Side-chain swaps in an antibody Fv directed at a bacterial antitoxin

The target was an antitoxin Xre/MbcA/ParS-like toxin-binding domain-containing protein from Alteromonadales.

Target sequence: MPNQNSKFSVEKLTYSPELEFLKTEHFGIYQELMKQFKFDDRICQEWLTKPKPFLQGKSPFEMLTIDVDAVKAMLVRMRTGDFS

Starting antibody Fv: VH: EVQLLESGGGLVQPGGSLRLSCAASGFTFSKYTMSWVRQAPGKGLEWVSSITKNSDRTYYADSVKGRFTISRDNSKNTLYLQMNSLRAEDTAVYYCARRSVGYGPVSFGLDVWGQGTTVTVSS VL: QAVLTQPASLSASPGASASLTCTLRSGLSASDMSVYWYQQKPGSPPQYLLRYSYDGNKQQGSGVPSRFSGSKDASANAGILLISGLQSEDEADYYCMIANIFGAVFGGGTKLTVL

Here is the predicted structure of the unmutated complex.
């Protein structure tokens, strides 16, 4: 039983430099991400910073200076429902 | 006037340690992410490390990870770089730089640089 | 493969224009990223020049003359620093950079000579 959900729901997200960076430097990605998660900052930050198997264990945020097209491809697949 | 002033550079033997300081003035230091960038003689710029405004995140280039520790004291408007296990390839001018995050026109650039402090690692 | 590639040197005449390129490697797109530009004169720290964002938003550094500007060449996957009306004091090293909050990647630099 991880306390992460209860801690997350009790503690406010006080600062997200990753989302601010995305909003400023990758606005198209920022818009699509926020739209897909109904503008929920906490869920968007979690998606952006958590490792993904599709990205070989890197987070989408880490990939922004490695292969941004891979991040865009994930967002397109999520929007279209194509998870293959 | 916004200023950054590095100190603590010098000559040190391989395997030795050195602590760099960067004194900040003319701005609210505690609102900014800060970085160290170095430049080896005759070479280009290399980002070394960054620390968030409240020290809750620190990041390092692979070349220094495990040997260097970035820290800050917001009450003294001072940024630090503790350098351990120094190698010849660490020889460089070390610059302190302010990273703009969500304030003013430069979002994530290095908008203010110090004059640098020289570190020489040599037998 | 280098993340950012800059030509090592470039020469141009006083009064002419210089176009300094910063090519992003495959997997990164100049159309989607801001490119930051820095000038470094011998014996001095780098100085921030400008940022050019993917949407054409330009941000000039404090005190940087308007003859310095940014653009992009999408077909070459490159950010571009344009310097018009070259003056002798523009002779310097120029670095491009891409960033996240936690790190930065610099190009190798271009030495601009004004002859």
């Amino acid at each position: 039983m991880p306390n992460q959900n209860s801690k997350f729901s009790v503690e406010k997200l006080t600062y997200s430099p990753e989302l601010e960076f995305l909003k400023t430097e990758h606005f198209g990605i920022y818009q699509e991400l926020m739209k897909q998660f109904k503008f929920d900052d906490r869920i968007c930050q979690e998606w952006l910073t958590k490792p993904k198997p599709f990205l070989q264990g890197k987070s989408p945020f880490e990939m922004l200076t490695i292969d941004v097209d891979a991040v865009k491809a994930m967002l397109v697949r999520m929007r279209t429902g194509d998870f293959s | 006037e916004v200023q950054l002033l590095e100190s603590g550079g010098g000559l040190v033997q391989p395997g030795g340690s050195l602590r760099l300081s960067c004194a900040a003035s003319g701005f609210t230091f505690s609102k900014y992410t800060m970085s160290w960038v170095r430049q080896a003689p005759g070479k280009g710029l290399e980002w070394v490390s960054s620390i968030t405004k409240n020290s809750d995140r620190t990041y390092y280039a692979d070349s220094v990870k495990g040997r260097f520790t970035i820290s800050r004291d917001n009450s003294k408007n001072t940024l630090y770089l503790q350098m351990n296990s120094l190698r010849a390839e660490d020889t460089a001018v070390y610059y302190c730089a302010r990273r703009s995050v969500g304030y003013g026109p430069v979002s994530f650039g290095l908008d203010v640089w110090g004059q640098g402090t020289t570190v020489t690692v040599s037998s | 493969q280098a993340v950012l590639t800059q030509p090592a040197s470039l020469s141009a005449s006083p009064g002419a224009s210089a176009s300094l390129t910063c090519t992003l490697r495959s997997g990164l797109s100049a159309s989607d990223m801001s490119v930051y530009w820095y000038q470094q004169k011998p014996g001095s720290p780098p100085q921030y020049l400008l940022r050019y964002s993917y949407d054409g938003n330009k941000q000039q550094g404090s005190g940087v003359p308007s003859r310095f500007s940014g653009s992009k060449d999408a077909s070459a996957n490159a950010g571009i620093l344009l310097i018009s009306g070259l003056q002798s004091e523009d002779e310097a090293d120029y670095y491009c950079m891409i960033a996240n909050i936690f790190g930065a990647v610099f190009g190798g630099g271009t030495k601009l000579t004004v002859l």

All structures and binding outcomes described here were predicted by computer rather than measured.

The first mutant changed light-chain aspartate 32 to tryptophan and serine 34 to lysine, both in CDR-L1 (numbering runs sequentially along each chain). The starting antibody had no reliable pose, so neither old residue had assignable contacts. With these swaps, predicted affinity fell. The mutant could not be placed confidently either, leaving no structural explanation.

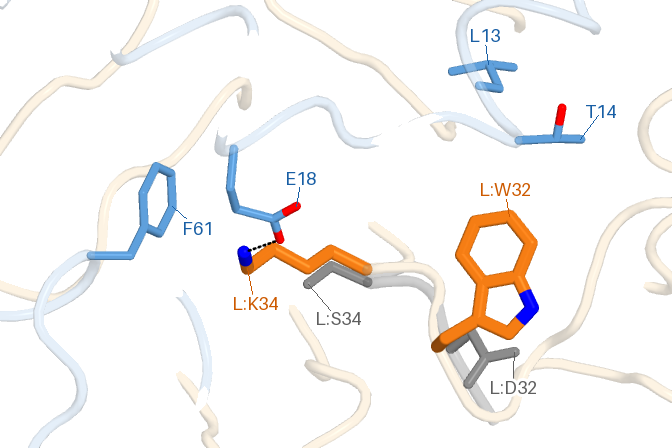
Light-chain aspartate 32 to tryptophan and serine 34 to lysine near target Leu13, Thr14, Glu18 and Phe61, with the old binder overlaid on the new pose (old side chains gray, new ones orange, target residues blue). Each close-up shows one of several predicted models, with close polar atoms joined by dashes; the text follows the consensus of the predictions, so the two can differ.

The next mutant changed heavy-chain serine 107 to glycine in CDR-H3 and light-chain asparagine 100 to glutamine in CDR-L3, again without known contacts. The modelled hold tightened, and this became the parent sequence. A pose emerged in which Gly107 grazed target Thr24 and Gln100 grazed target Phe21 and Thr65. Loop flexibility or glutamine's longer reach may have helped.

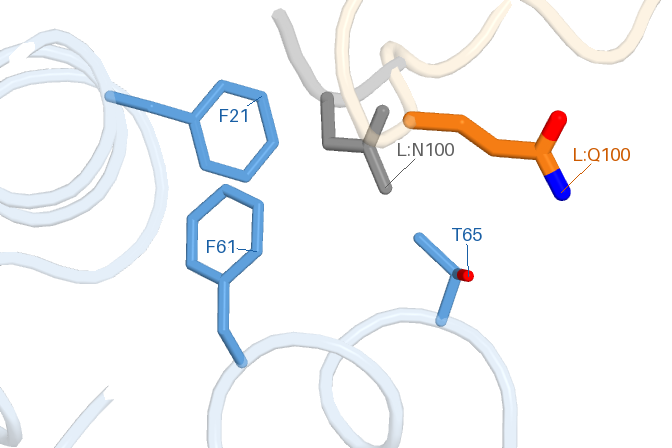
Light-chain asparagine 100 to glutamine, with target Phe21, Phe61 and Thr65.

Those lightly touching residues were then swapped again, heavy-chain glycine 107 to asparagine and light-chain glutamine 100 to leucine. This mutant was predicted to bind less tightly than the parent sequence. It had no dependable pose, suggesting that glycine's small size, glutamine's amide or both had helped seat the antibody.

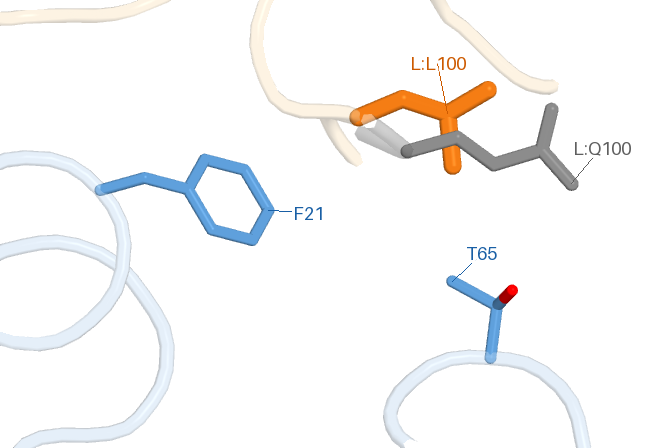
Light-chain glutamine 100 to leucine, with target Phe21 and Thr65.

Three light-chain swaps followed: methionine 33 to serine and serine 34 to alanine in CDR-L1, and isoleucine 101 to proline in CDR-L3. Met33 had rested on target His26, Ser34 had hydrogen-bonded to target Glu25, and Ile101 had met target Phe61. Predicted affinity rose sharply, and all three were kept. The pose shifted, with Ala34 bonding backbone to backbone with target Glu25 and Pro101 lying against target Phe21 and Phe61. Light-chain Gly27 and Asp32 gained backbone hydrogen bonds to target Asp69 and His26, respectively, while bonds to target Thr24 and Thr65 were lost. Smaller side chains may have let CDR-L1 approach while proline fitted the aromatic patch, but no single swap could be credited.

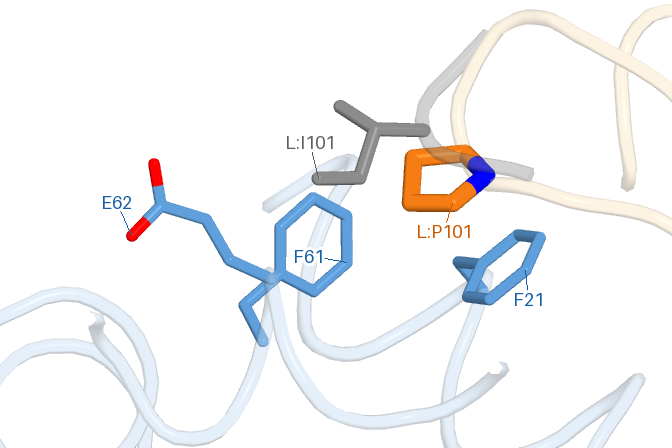
Light-chain isoleucine 101 to proline, with target Phe21, Phe61 and Glu62.

Next came heavy-chain arginine 99 to glycine in CDR-H3 and light-chain asparagine 57 to aspartate in CDR-L2. Arg99 had only brushed target Phe21, and Asn57 had made no consistent contact. The computed hold was tighter, and both swaps entered the parent sequence. Neither new residue steadily touched the target, so the benefit was probably indirect. Light-chain Arg25 regained a hydrogen bond to the target Thr65 backbone as Leu28 lost its packing there, and light-chain Pro101 and Phe102 reached target Leu64 and Glu62, respectively.

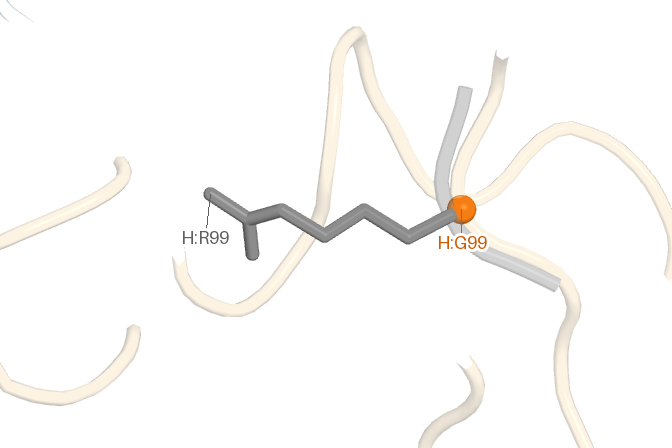
Heavy-chain arginine 99 to glycine, with the old binder overlaid on the new pose.

Another mutant changed light-chain glutamine 100 and proline 101 both to isoleucine. Gln100 had leaned on target Thr65, and Pro101 had nestled among target Phe21, Phe61, Leu64 and Thr65. The pair was expected to bind less tightly than the parent sequence. Ile100 still met Thr65, Ile101 traded Thr65 for target Glu62, and light-chain Phe102 lost Glu62. Since much of the packing survived, proline's rigidity or glutamine's polarity may have mattered more than added hydrophobic surface.

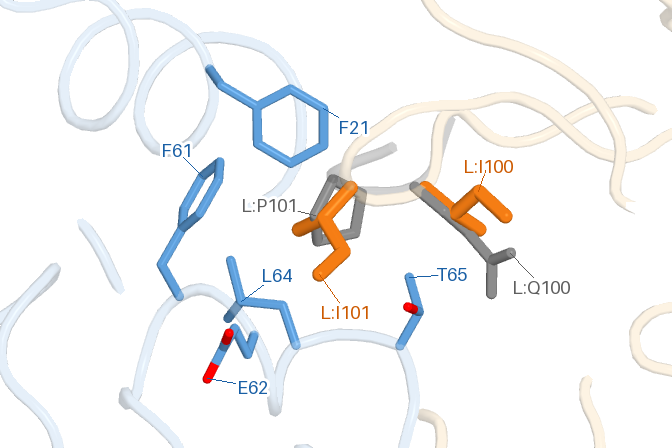
Light-chain glutamine 100 and proline 101 to isoleucine, with target Phe21, Phe61, Glu62, Leu64 and Thr65.

Heavy-chain proline 105 to isoleucine, in CDR-H3, was paired with light-chain aspartate 32 to tyrosine. Pro105 had skimmed target Phe21, whereas Asp32 had engaged the target through a salt bridge to Lys72, a backbone hydrogen bond to His26 and packing against Ile29. Predicted affinity fell steeply. Ile105 reached target Pro17, and Tyr32 spread over target Gly28, Ile29 and Val68 and hydrogen-bonded to target Glu32 and Lys72. These contacts perhaps could not repay the loss of a charge pair or of proline's restraint.

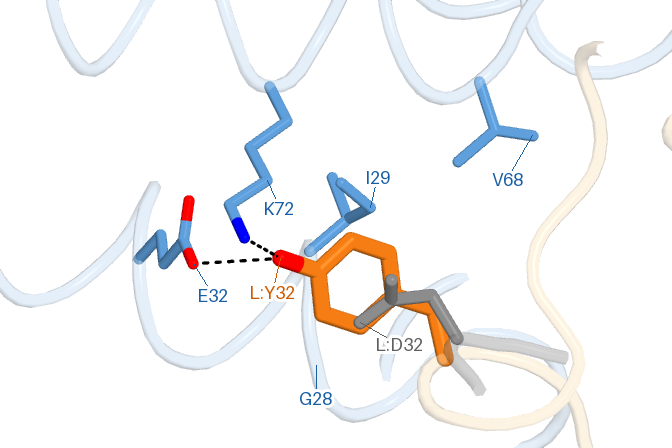
Light-chain aspartate 32 to tyrosine, with target Gly28, Ile29, Glu32, Val68 and Lys72.

A CDR-L1 mutant changed light-chain serine 33 to tyrosine, alanine 34 to valine and tyrosine 36 to leucine. Ser33 had lightly touched target Glu25 and His26, and the other two had hydrogen-bonded to Glu25. The modelled hold became far looser. No trustworthy pose remained. Added bulk may have crowded the loop away from Glu25, and leucine had no hydroxyl to offer its carboxylate.

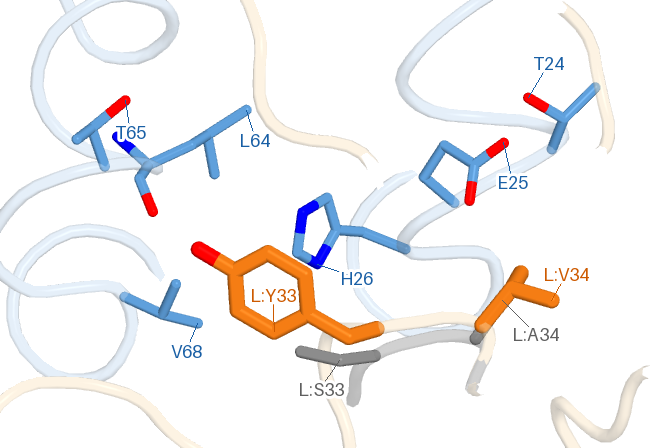
Light-chain serine 33 to tyrosine and alanine 34 to valine, overlaid on the parent pose near target Thr24, Glu25 and His26.

Light-chain aspartate 57 was then returned to asparagine, alongside proline 101 to leucine and phenylalanine 102 to tyrosine. Asp57 had lacked stable contacts, Pro101 had occupied the aromatic patch, and Phe102 had lain against target Phe61 and Glu62. This mutant was predicted to bind much less tightly. Asn57 brushed target Phe27, Leu101 retained only target Phe61 and Thr65, and Tyr102 disengaged, pointing to a poorer fit of CDR-L3.

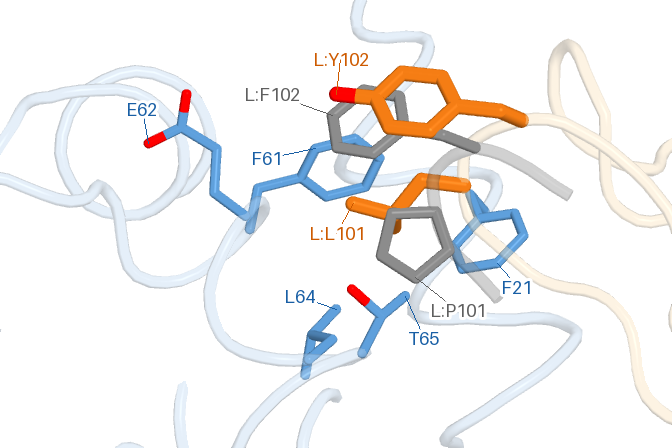
Light-chain proline 101 to leucine and phenylalanine 102 to tyrosine, with target Phe21, Phe61, Glu62, Leu64 and Thr65.

The next swaps were heavy-chain arginine 57 to lysine in CDR-H2, heavy-chain tyrosine 103 to threonine in CDR-H3 and light-chain phenylalanine 102 to arginine. On the target, Arg57 had touched Pro17 and formed a salt bridge with Glu18, Tyr103 had covered Glu20, and Phe102 had met Phe61 and Glu62. Predicted affinity stayed about where it was, and the parent sequence was retained. Lys57 and Thr103 kept only glancing contacts and Arg102 had no steady one, so the original interactions appeared dispensable.

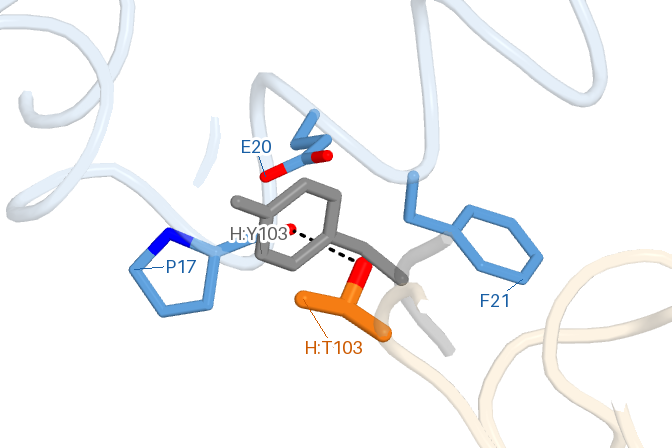
Heavy-chain tyrosine 103 to threonine, with target Pro17, Glu20 and Phe21.

Heavy-chain phenylalanine 108 to tyrosine, in CDR-H3, came with light-chain serine 29 to glycine in CDR-L1. Phe108 had rested on target Thr24, and Ser29 had grazed target Val68, Asp69 and Lys72. The computed hold was neither clearly tighter nor looser, and the swaps were not kept. Tyr108 preserved the Thr24 contact and Gly29 still skimmed Val68 and Asp69, suggesting that neither hydroxyl mattered much.

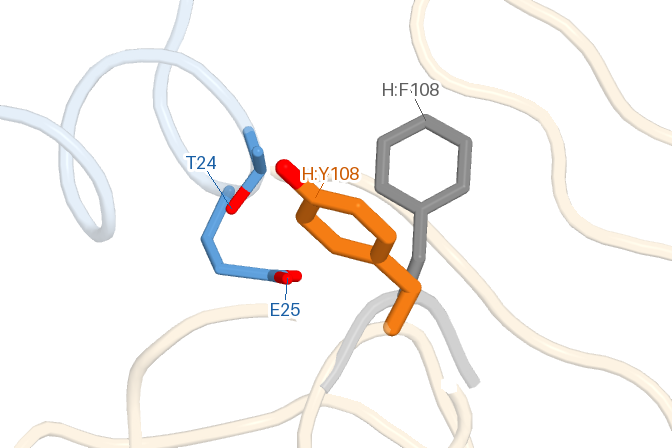
Heavy-chain phenylalanine 108 to tyrosine, with target Thr24 and Glu25.

Light-chain glycine 27 and serine 29 were each changed to tyrosine, together with serine 53 to phenylalanine in CDR-L2. Gly27 by now shared a backbone hydrogen bond with target Val68, Ser29 lay nearby, and Ser53 brushed target Phe27. The mutant was expected to bind far less tightly. The tyrosines met target Asp67 and Asp69, and Phe53 pressed on target Glu25 and Phe27, but light-chain Ala34 lost its backbone bond to Glu25. The new rings may have levered CDR-L1 out of register.

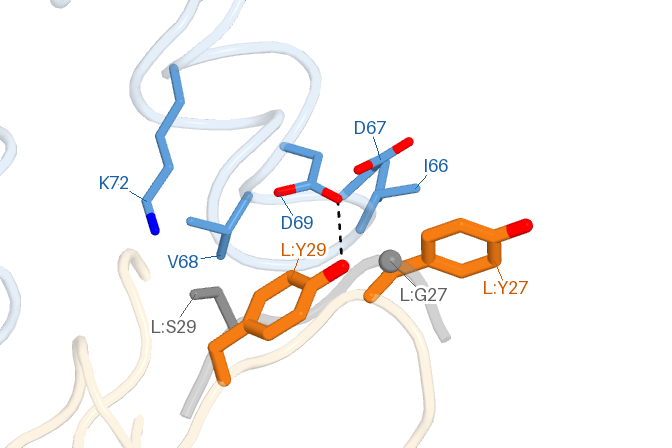
Light-chain glycine 27 and serine 29 to tyrosine, with target Ile66, Asp67, Val68, Asp69 and Lys72.

Light-chain leucine 28 to phenylalanine was combined with glutamine 100 to leucine. Leu28, in CDR-L1, had loosely bordered target Leu64, Thr65, Ile66 and Val68, and Gln100 had leaned on Thr65. Predicted affinity fell. Phe28 settled on Thr65 while Leu100 made only faint contacts. Light-chain Arg25 lost its bonds to the target Thr65 and Ile66 backbone, and light-chain Asp32 moved its backbone bond from target His26 to Phe27. This rearrangement, from either swap, may have caused the decline.

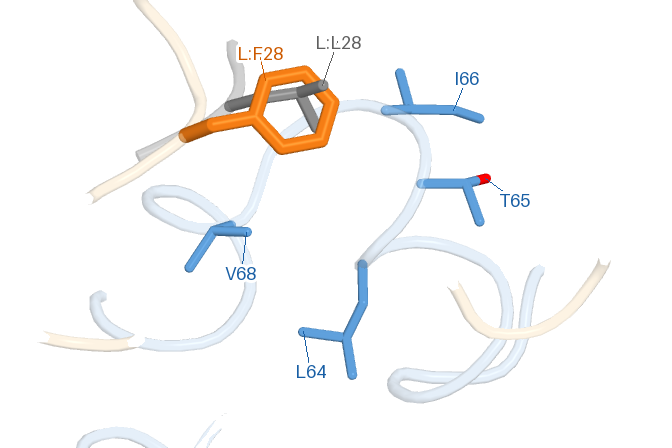
Light-chain leucine 28 to phenylalanine, with target Leu64, Thr65, Ile66 and Val68.

Heavy-chain tyrosine 103 to aspartate accompanied light-chain glycine 27 to leucine and, in CDR-L2, tyrosine 54 to phenylalanine. The old residues had contacted target Glu20, Val68 and Phe27, respectively. The modelled hold was essentially unchanged, and the parent sequence stood. Asp103 only grazed Glu20, Leu27 kept the backbone bond and reached target Asp67, and Phe54 stayed on Phe27. Light-chain Arg25 again lost its bonds, perhaps offset here by new contacts such as a hydrogen bond from heavy-chain Asp56 to target Tyr15.

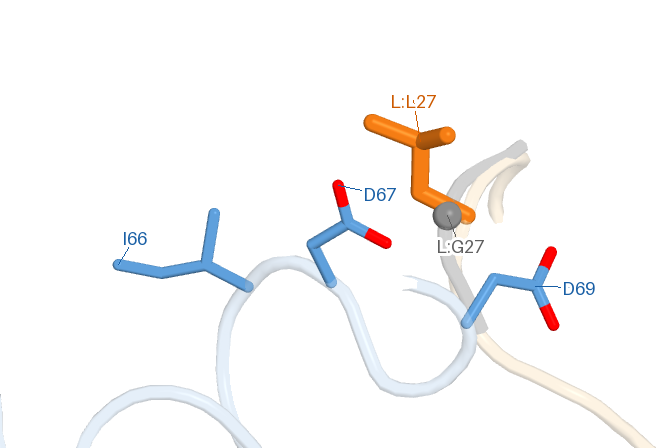
Light-chain glycine 27 to leucine, with target Ile66, Asp67 and Asp69.

Light-chain serine 33 to lysine was paired with tyrosine 36 to phenylalanine. Ser33 had skimmed target Glu25 and His26, and Tyr36 had hydrogen-bonded to Glu25. This mutant was predicted to bind much less tightly. Lys33 made only slight contacts, Phe36 made no steady one, and light-chain Asp32 lost its bond to His26 and its packing against target Ile29 and Lys72. The missing hydroxyl was a plausible cause, although lysine's bulk could also have disturbed the loop.

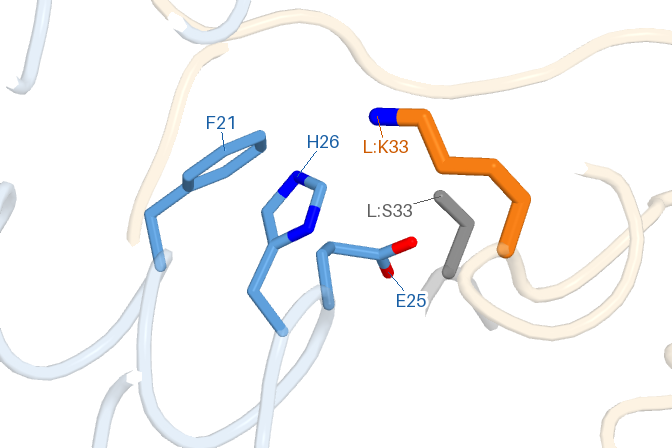
Light-chain serine 33 to lysine, with target Phe21, Glu25 and His26.

The best design overall was the fifth mutant, carrying heavy-chain Gly99 and Gly107 and light-chain Ser33, Ala34, Asp57, Gln100 and Pro101. It had a confidently modelled interface and was predicted to bind far more tightly than the start.

Final sequence: VH: EVQLLESGGGLVQPGGSLRLSCAASGFTFSKYTMSWVRQAPGKGLEWVSSITKNSDRTYYADSVKGRFTISRDNSKNTLYLQMNSLRAEDTAVYYCARGSVGYGPVGFGLDVWGQGTTVTVSS VL: QAVLTQPASLSASPGASASLTCTLRSGLSASDSAVYWYQQKPGSPPQYLLRYSYDGDKQQGSGVPSRFSGSKDASANAGILLISGLQSEDEADYYCMIAQPFGAVFGGGTKLTVL

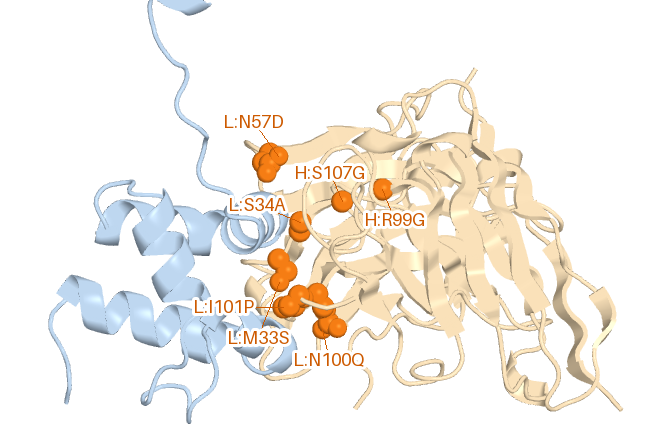
The whole final complex, with the target pale blue, the binder pale orange and side chains differing from the start as orange spheres.

The predictions favored an interface carried mainly by the light chain, though every swap came in company and individual roles remained inferences. In CDR-L1 they favored small residues at 33 and 34, a tyrosine hydroxyl at 36 for target Glu25, and aspartate at 32 opposite target Lys72. In CDR-L3 they favored glutamine at 100 beside target Thr65 and proline at 101 against target Phe21 and Phe61. Heavy-chain glycines at 99 and 107 accompanied gains, while heavy-chain 57, 103 and 108 and light-chain 54 tolerated the swaps tried. The predictions disfavored mutants that added bulk at light-chain 32 to 34, put leucine or isoleucine at light-chain 100 or 101, or introduced new aromatic rings into CDR-L1, even when those rings made fresh contacts.